# A nanobody against a VOC domain-containing protein

The starting design was a nanobody that met its target, a VOC domain-containing protein, with all three CDR loops and a little of its framework. Structures and binding effects alike were computed rather than measured, so any of them may be mistaken.

Target sequence: MTAPAYNTMAWFQVGTDDPDAARRFYGRLFGWSFAADPGGDGRYDLVSYPGAELPSGGVFDTGGREPGHAIFCVVVEDVAAICAETELAGGQVVVPPTTRPSGLVFADLRDPAGNLFGVFSPPPAP

Starting nanobody: EVQLVESGGGLVQAGGSLRLSCVASGIISVLDLMAWYRQPPGNERDWVATIFRRTLFYADSVKGRFTVSRDNAKNTLYLQMNSLEPEDTATYYCWDEKNEIWGQGTLVTVSS

Predicted structure:
Amino acid sequence: MTAPAYNTMAWFQVGTDDPDAARRFYGRLFGWSFAADPGGDGRYDLVSYPGAELPSGGVFDTGGREPGHAIFCVVVEDVAAICAETELAGGQVVVPPTTRPSGLVFADLRDPAGNLFGVFSPPPAP
Amino acid sequence: EVQLVESGGGLVQAGGSLRLSCVASGIISVLDLMAWYRQPPGNERDWVATIFRRTLFYADSVKGRFTVSRDNAKNTLYLQMNSLEPEDTATYYCWDEKNEIWGQGTLVTVSS
């Protein structure tokens, strides 16, 4: 695995105030497995597809503090460029490009129908 | 209070393989970004590879030869290094973004 498959979904999150029910539902339908994130505070379960080595998404316990959601994150080459294109295409930038200490950049966007999703790009190559 | 300890370095001939481990003493979330860096003798620390959730990024100089993996149950990050070259000689460090913490490093020496 040398480079990400840019412009593909690289993570998803299901937010819910009833994570037990979500785990039972998705486990029954798709055979997904769940394990608590070791660094979580009991509020995040990692989701693995059958046979997969790495988790692909998570179930987040909203604790009733925000609406339930099912969102995805896309890995892209240039978050700032995607944000500019989002504005032109009728979407909205909700959280602007934010650079983390690693150099990873992320943003949160809405499509024209108002659906929230995320984007991120890798740290710059040296 | 989180500490990172690298191991698995040593002397290896060119073309050989090594597997480095980075064990965290505290709890590390899969949601957090972790990375491998290396510092060749007398040079600055260079980025090698990053793991973020299920996405992996590699420096061009190591693509196809190095592989990052993670064992969440053991709180351990791995770097599998194949087809080693003398230019890979360096002290290798793991790094945890959330806490901005480095390990102490493990020396890899690749002889020709």

Numbering runs sequentially along each chain, not by an antibody scheme, and residues belong to the binder unless marked as the target's. CDR1 lay along target D37, P38, Y44 and L46. CDR2 reached from target W11, L104 and F120 to the proline-rich ends of the target chain, while CDR3 sat against the target loop containing R100 and S102. Each variant was built on the running best and compared with it.

## The flanks of CDR1 and CDR2

The first variant was I28D+L31K+L56M. L31 had packed on target W11 and Y44, while I28 grazed target P38 and G39, and L56 grazed target P4. The bottom line was much poorer predicted binding, and the starting design stayed. No reliable pose emerged. Replacing hydrophobic side chains with charges may have been costly, but the mutations could not be judged separately.

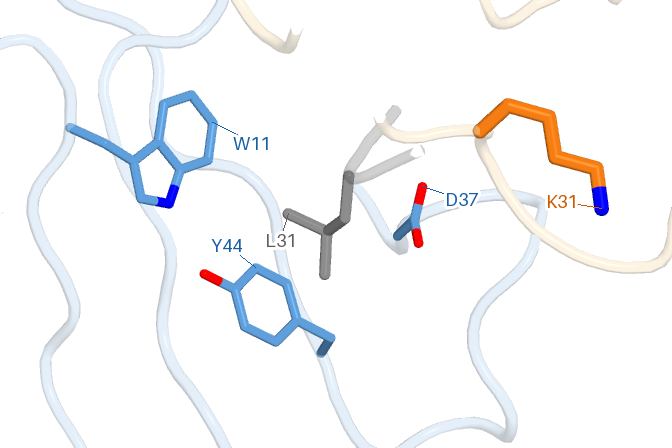
L31K overlaid on the starting pose near target W11, D37 and Y44, with the old side chain gray, the new one orange and target residues blue. These views use one predicted model apiece and draw its polar contacts as dashes; the text goes by what most predictions agree on, which may be fewer bonds.

T50W enlarged a CDR2 residue that had only brushed target P123. For this mutation, predicted binding was steady, and it was not kept. W50 lay against target P122 and P123, and D32 gained a salt bridge to target R100. Aromatic rings generally pack well on prolines, so the contacts did not explain the lack of gain.

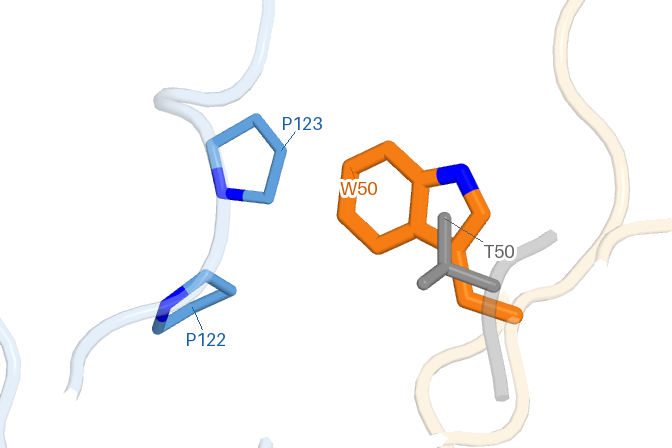
T50W beside target P122 and P123.

## The aromatic face of CDR2

T50W+L56P+F57W combined that mutation with two nearby. T50 and L56 had little contact, whereas F57 rested on target P4, P122 and P123. The variant's predicted affinity increased, and it became the running best. W50 covered target M1, P123 and P126. W57 packed on target M1, A3, P4 and P122 and hydrogen-bonded to target Y6, while D32 again paired with target R100. The tryptophans plausibly engaged both ends of the target chain together. P56 remained peripheral but may have stiffened the loop.

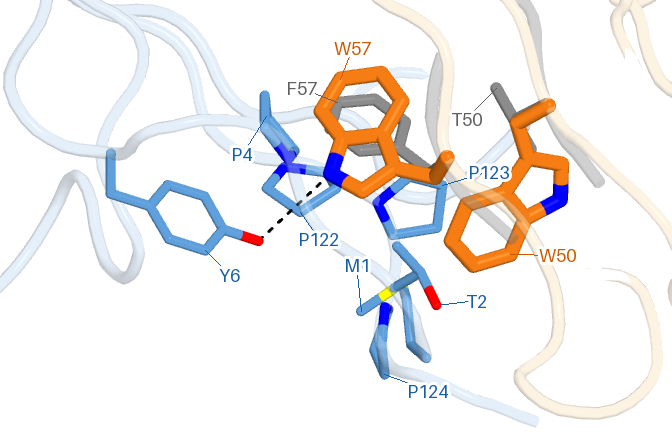
F57W and T50W among target M1, P4, Y6, P122 and P123.

Next came F52Y+W57F+E97D. F52 had packed on target L104, F106 and F120, W57 had bridged the target's termini, and E97 had bonded to target R100 and S102. Swapped into the running best, the set impaired predicted binding and was dropped. D97 kept those polar bonds, but Y52 lost target F106, and F57 lost target M1, A3 and Y6. Phenylalanine is smaller and lacks the indole NH, which probably contributed.

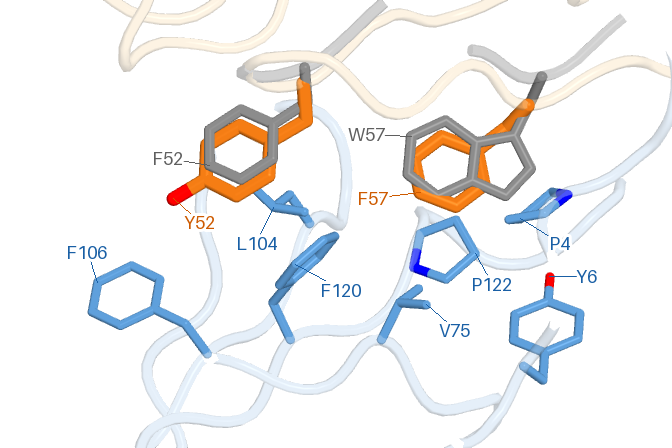
W57F and F52Y near target P4, Y6, L104, F106 and F120.

F52Y+R53M+W57F changed the same aromatic pair along with R53, which had rested on target W11. With these mutations, the modelled binder appeared to bind less tightly, and none was kept. Y52 hydrogen-bonded to target R100 and M53 added contact with target F120. That apparently did not offset losing the bond to target Y6, the packing on target F106 and the D32 salt bridge.

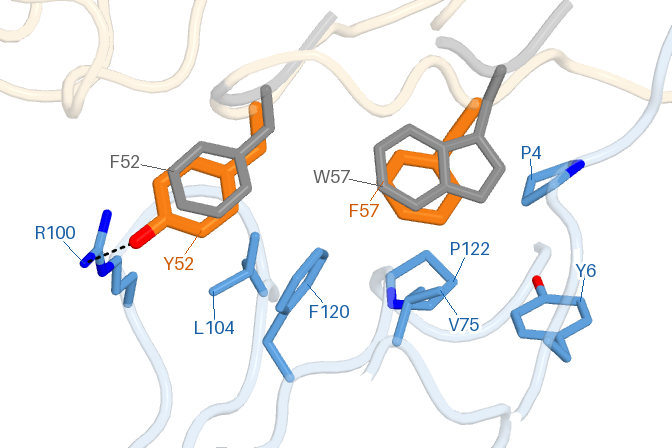
W57F and F52Y near target Y6, V75, R100 and F120.

## The loops around target W11

In I28L+V30L+I51P, I28 and V30 had made backbone hydrogen bonds to target G39 and D37 respectively, and V30 also touched target L46. I51 had no stable contact. The result was far poorer predicted binding, so the running best stood. The variant could not be placed with confidence. Proline removes a backbone NH and may have distorted the strand leading into CDR2, though the leucines could also have mattered.

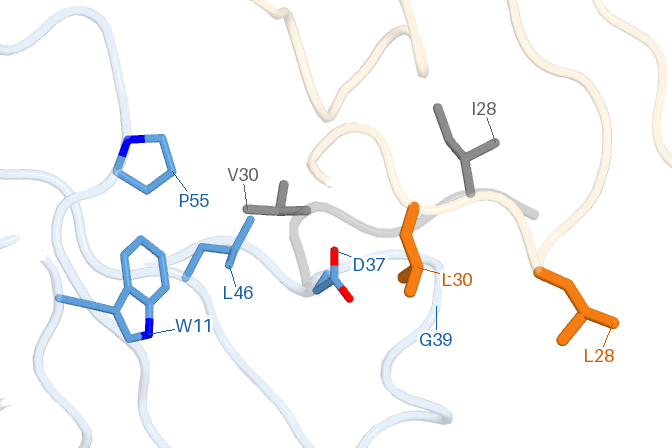
V30L and I28L overlaid on the earlier pose near target D37, G39 and L46.

T55L altered a CDR2 residue that had packed only on target P4. For T55L, predicted binding was higher, and the mutation was carried forward. Leucine kept that contact and reached target A10, V75 and F120. As a lone change, it suggested that this nonpolar hollow suited a longer hydrocarbon side chain better than a small polar one.

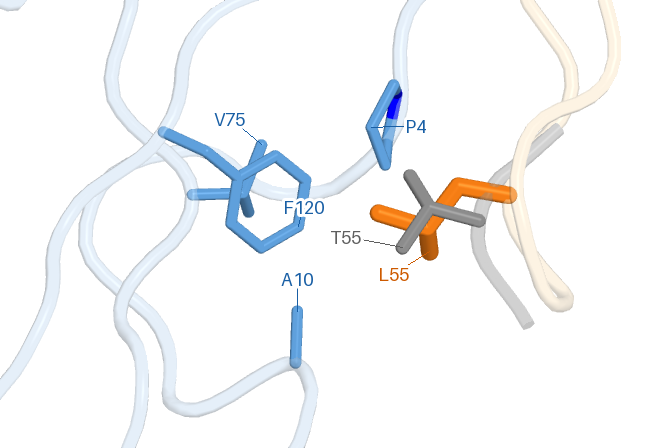
T55L among target P4, A10, V75 and F120.

L31E+R54Y+Y58L followed. L31 had packed on target D37 and Y44, with its backbone bonded to target R100. R54 had touched target L54, and Y58 had paired backbones with target T2. Predicted affinity increased relative to the running best, and all three mutations were adopted. E31 added a hydrogen bond to target Y44, Y54 spread over target W11, L54 and P55, and L58 kept the backbone pairing. Framework N72 also bonded to target D37. A carboxylate suits a tyrosine hydroxyl, and a ring suits a hydrophobic shelf, so either or both may have helped.

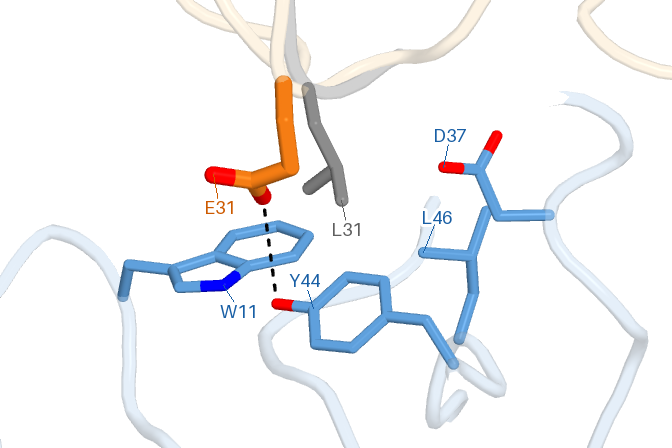
L31E near target W11, D37, Y44 and L46.

I28R+V30Y+R53K changed the residues lying on target G39, on target D37 and L46, and on target W11, respectively. Introduced into the running best, it severely impaired predicted binding and was discarded. R28 and K53 kept the old contacts. Y30 reached target W11 and hydrogen-bonded to target Y44, but E31 lost its hold on that tyrosine and D32 lost its salt bridge. The large ring may have crowded its neighbors out.

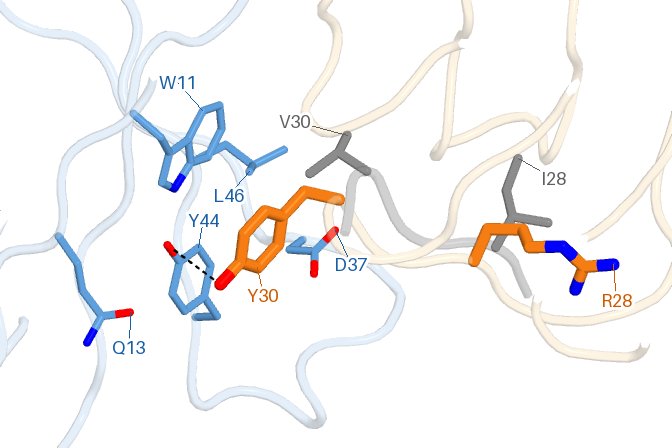
V30Y and I28R near target W11, D37, Y44 and L46.

E31L+W57F+L58Y restored starting residues where E31 had bonded to target Y44, W57 to target Y6 and L58 to the backbone of target T2. With these reversions, the binder was predicted to bind far less tightly, and they were not retained. All three of those bonds disappeared, although Y58 found the backbone of target M1. Weakening CDR1 and CDR2 at once probably explained the size of the fall.

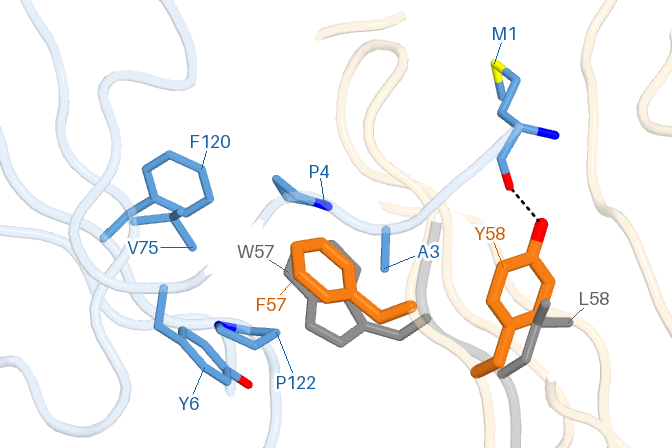
W57F and L58Y near target M1, A3, P4, Y6 and P122.

## The target's termini and polar rim

W50K replaced the ring lying on target M1, P122, P123 and P126. The bottom line on W50K was much poorer predicted binding, and tryptophan stayed. No dependable pose was found. Since threonine had been tolerated here in the starting design, placing a charge against this nonpolar surface probably mattered beyond the loss of the ring.

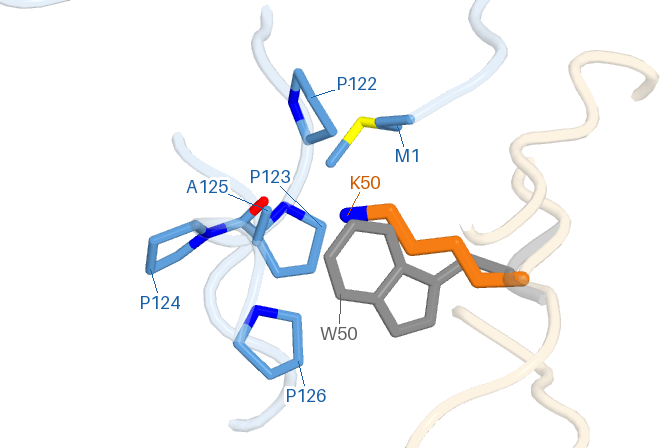
W50K overlaid on the earlier pose beside target M1 and P122 to P126.

In I27T+S29K+R53E, I27 had packed on target P38, S29 had hydrogen-bonded to target D37 and touched target G39, and R53 had lain on target W11. For this set, predicted binding was far lower, and it was left behind. T27 and K29 touched only target G39, and E31 came away from target Y44, suggesting that CDR1 had slipped. E53 still met target W11 but could not offer the attraction a cation has for an aromatic face.

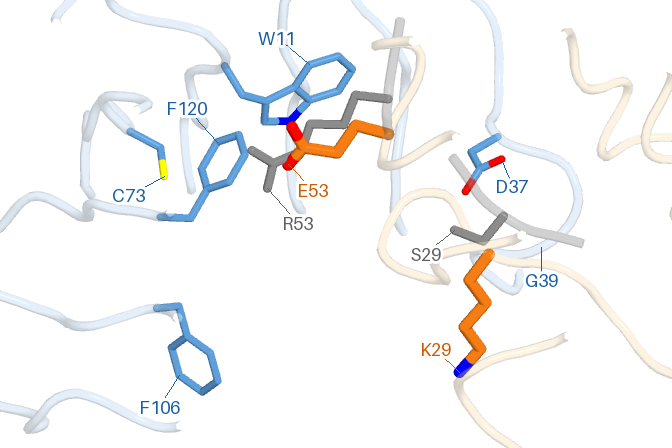
S29K and R53E near target W11, D37 and G39.

E97T shortened and neutralized the CDR3 residue that had formed a salt bridge with target R100 and hydrogen bonds to the side chain and backbone of target S102. The variant's predicted affinity decreased sharply, so glutamate remained. T97 merely skimmed target S102, and both E31 and D32 lost their bonds to target R100. This lone mutation implied that the carboxylate supported a wider polar network around that arginine.

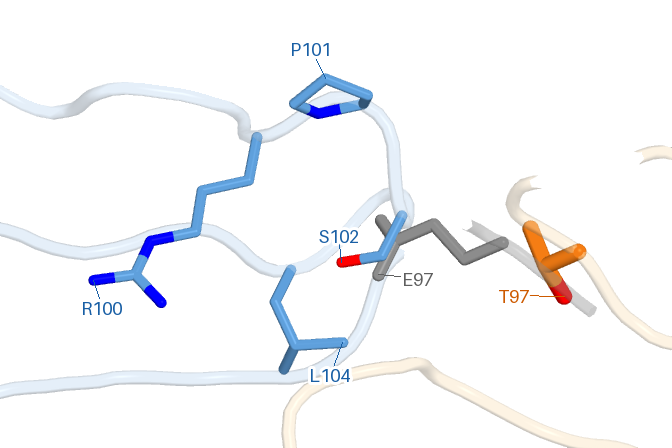
E97T beside target R100, P101, S102 and L104.

## CDR2 and the hydrophobic strands

W50T+F52Y+W57F changed both tryptophans on the target's termini and the phenylalanine on target L104, F106 and F120. Placed in the running best, the combination greatly impaired predicted binding and was set aside. T50 held only target P123, and F57 only target P4 and P122. Y52 bonded to target R100 but left target F106. The thinner hydrophobic contact was the likely cause, and CDR1 also lost its hold on target Y44.

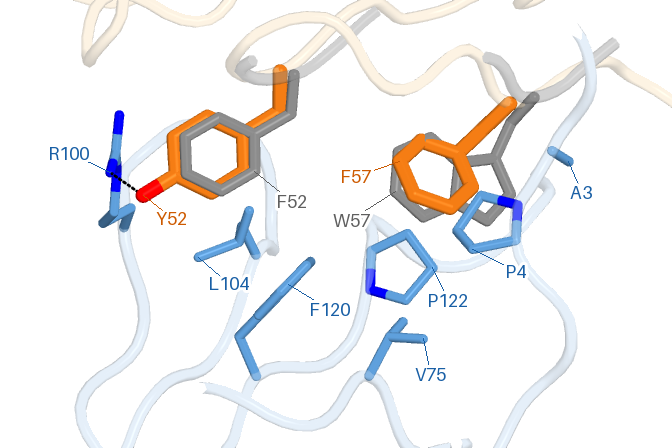
W57F and F52Y near target P4, R100, L104, F120 and P122.

I28L+F52W+P56L altered I28, backbone-bonded to target G39, F52, packed on target L104, F106 and F120, and P56, which skirted target T2 to P4. With it, the modelled binder appeared to bind less tightly, and the running best was unchanged. L28 and W52 kept the same partners, and L56 gained contact with target M1 and T2. However, E31 lost its bond to target Y44 and L55 left target A10. Extra bulk or a looser loop may have shifted the fit, but the contacts gave no clear answer.

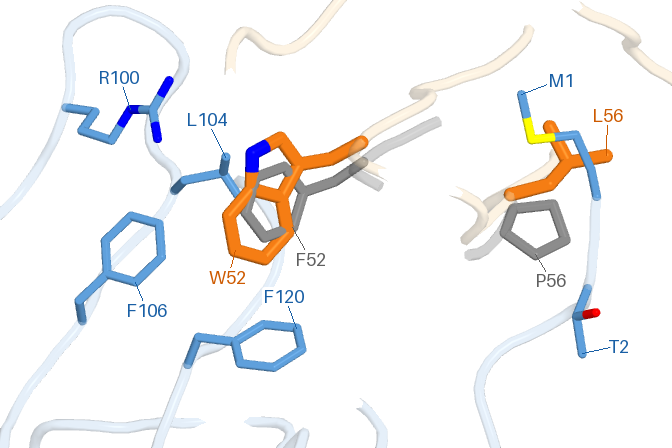
F52W and P56L near target M1, T2, L104, F106 and F120.

W50T+Y54N+W57F shrank the tryptophans on the target's termini and the tyrosine on target W11, L54 and P55. The outcome was far poorer predicted binding, and the aromatics stayed. N54 no longer reached target W11, while T50 and F57 both gave up target M1 and the bond to target Y6 vanished. The smaller side chains presumably buried too little surface.

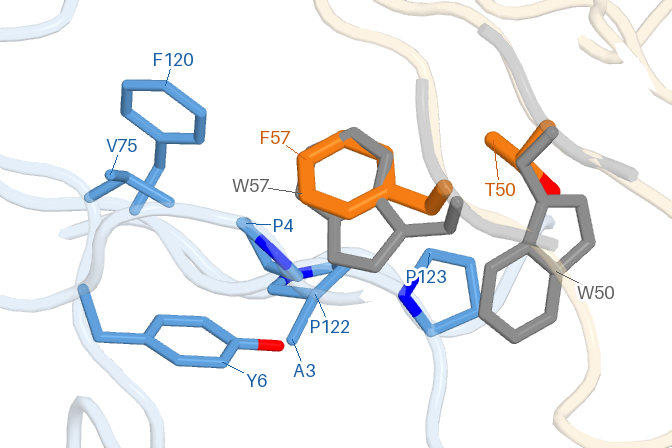
W57F and W50T near target P4, Y6, P122 and P123.

In I27P+V30I+F52G, I27 had touched target P38, V30 target D37 and L46, and F52 target L104, F106 and F120. For this variant, predicted binding was far lower, and it was not pursued. It had no trustworthy pose. Glycine would have left a central hydrophobic patch uncovered, although the CDR1 changes may have shared the responsibility.

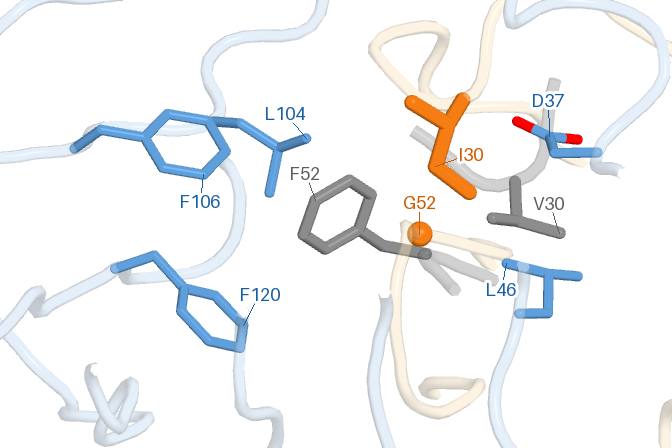
V30I and F52G overlaid on the earlier pose near target D37, L46, L104, F106 and F120.

D32E+Y54T+L58M changed the aspartate paired with target R100, the tyrosine on target W11, L54 and P55, and the leucine backbone-bonded to target T2. Predicted affinity decreased relative to the running best, which was retained. M58 preserved the backbone bond, but E32 lost the salt bridge despite its unchanged charge, and T54 touched only target L54. CDR1 also lost backbone bonds to target D37 and G39. Side-chain length and ring area both seemed relevant.

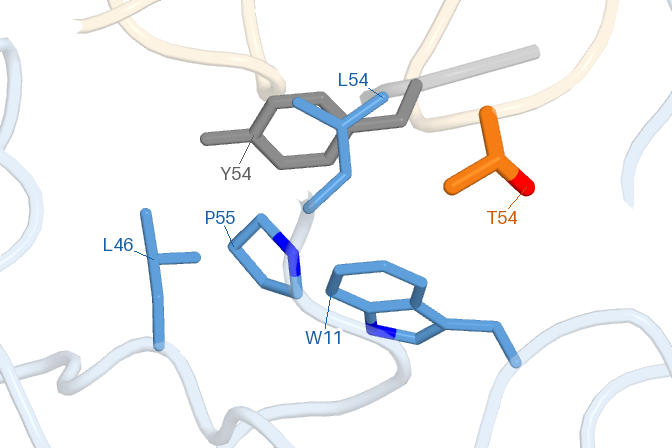
Y54T near target W11, L46, L54 and P55.

## What the target wants

The best design overall carried L31E+T50W+R54Y+T55L+L56P+F57W+Y58L. Its modelled interface was a confident one, and its predicted binding was far better than that of the starting design.

Final nanobody: EVQLVESGGGLVQAGGSLRLSCVASGIISVEDLMAWYRQPPGNERDWVAWIFRYLPWLADSVKGRFTVSRDNAKNTLYLQMNSLEPEDTATYYCWDEKNEIWGQGTLVTVSS

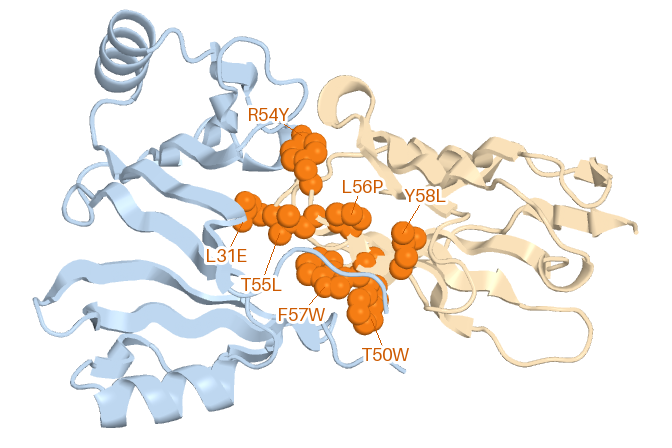
The final complex, with the target pale blue, the binder pale orange and the side chains that differ from the start as orange spheres.

The predictions favored a broad, largely aromatic CDR2: W50 and W57 across the target's termini, F52 on target L104, F106 and F120, Y54 on target W11, L54 and P55, and L55 in the hollow by target P4 and A10. Beside this, they favored carboxylates of suitable reach, with E97 and D32 at target R100 and E31 at target Y44. Compact S29 and V30 kept CDR1 against target D37.

The firmest lessons came from single mutations, which favored leucine over threonine at 55 and argued against lysine at 50 and threonine at 97. Tryptophan at 50 brought no predicted gain alone. Evidence from combined mutations was less direct, but the predictions disfavored phenylalanine in place of W57, every tested replacement of F52, small polar residues at 54 and bulkier side chains at 29 and 30.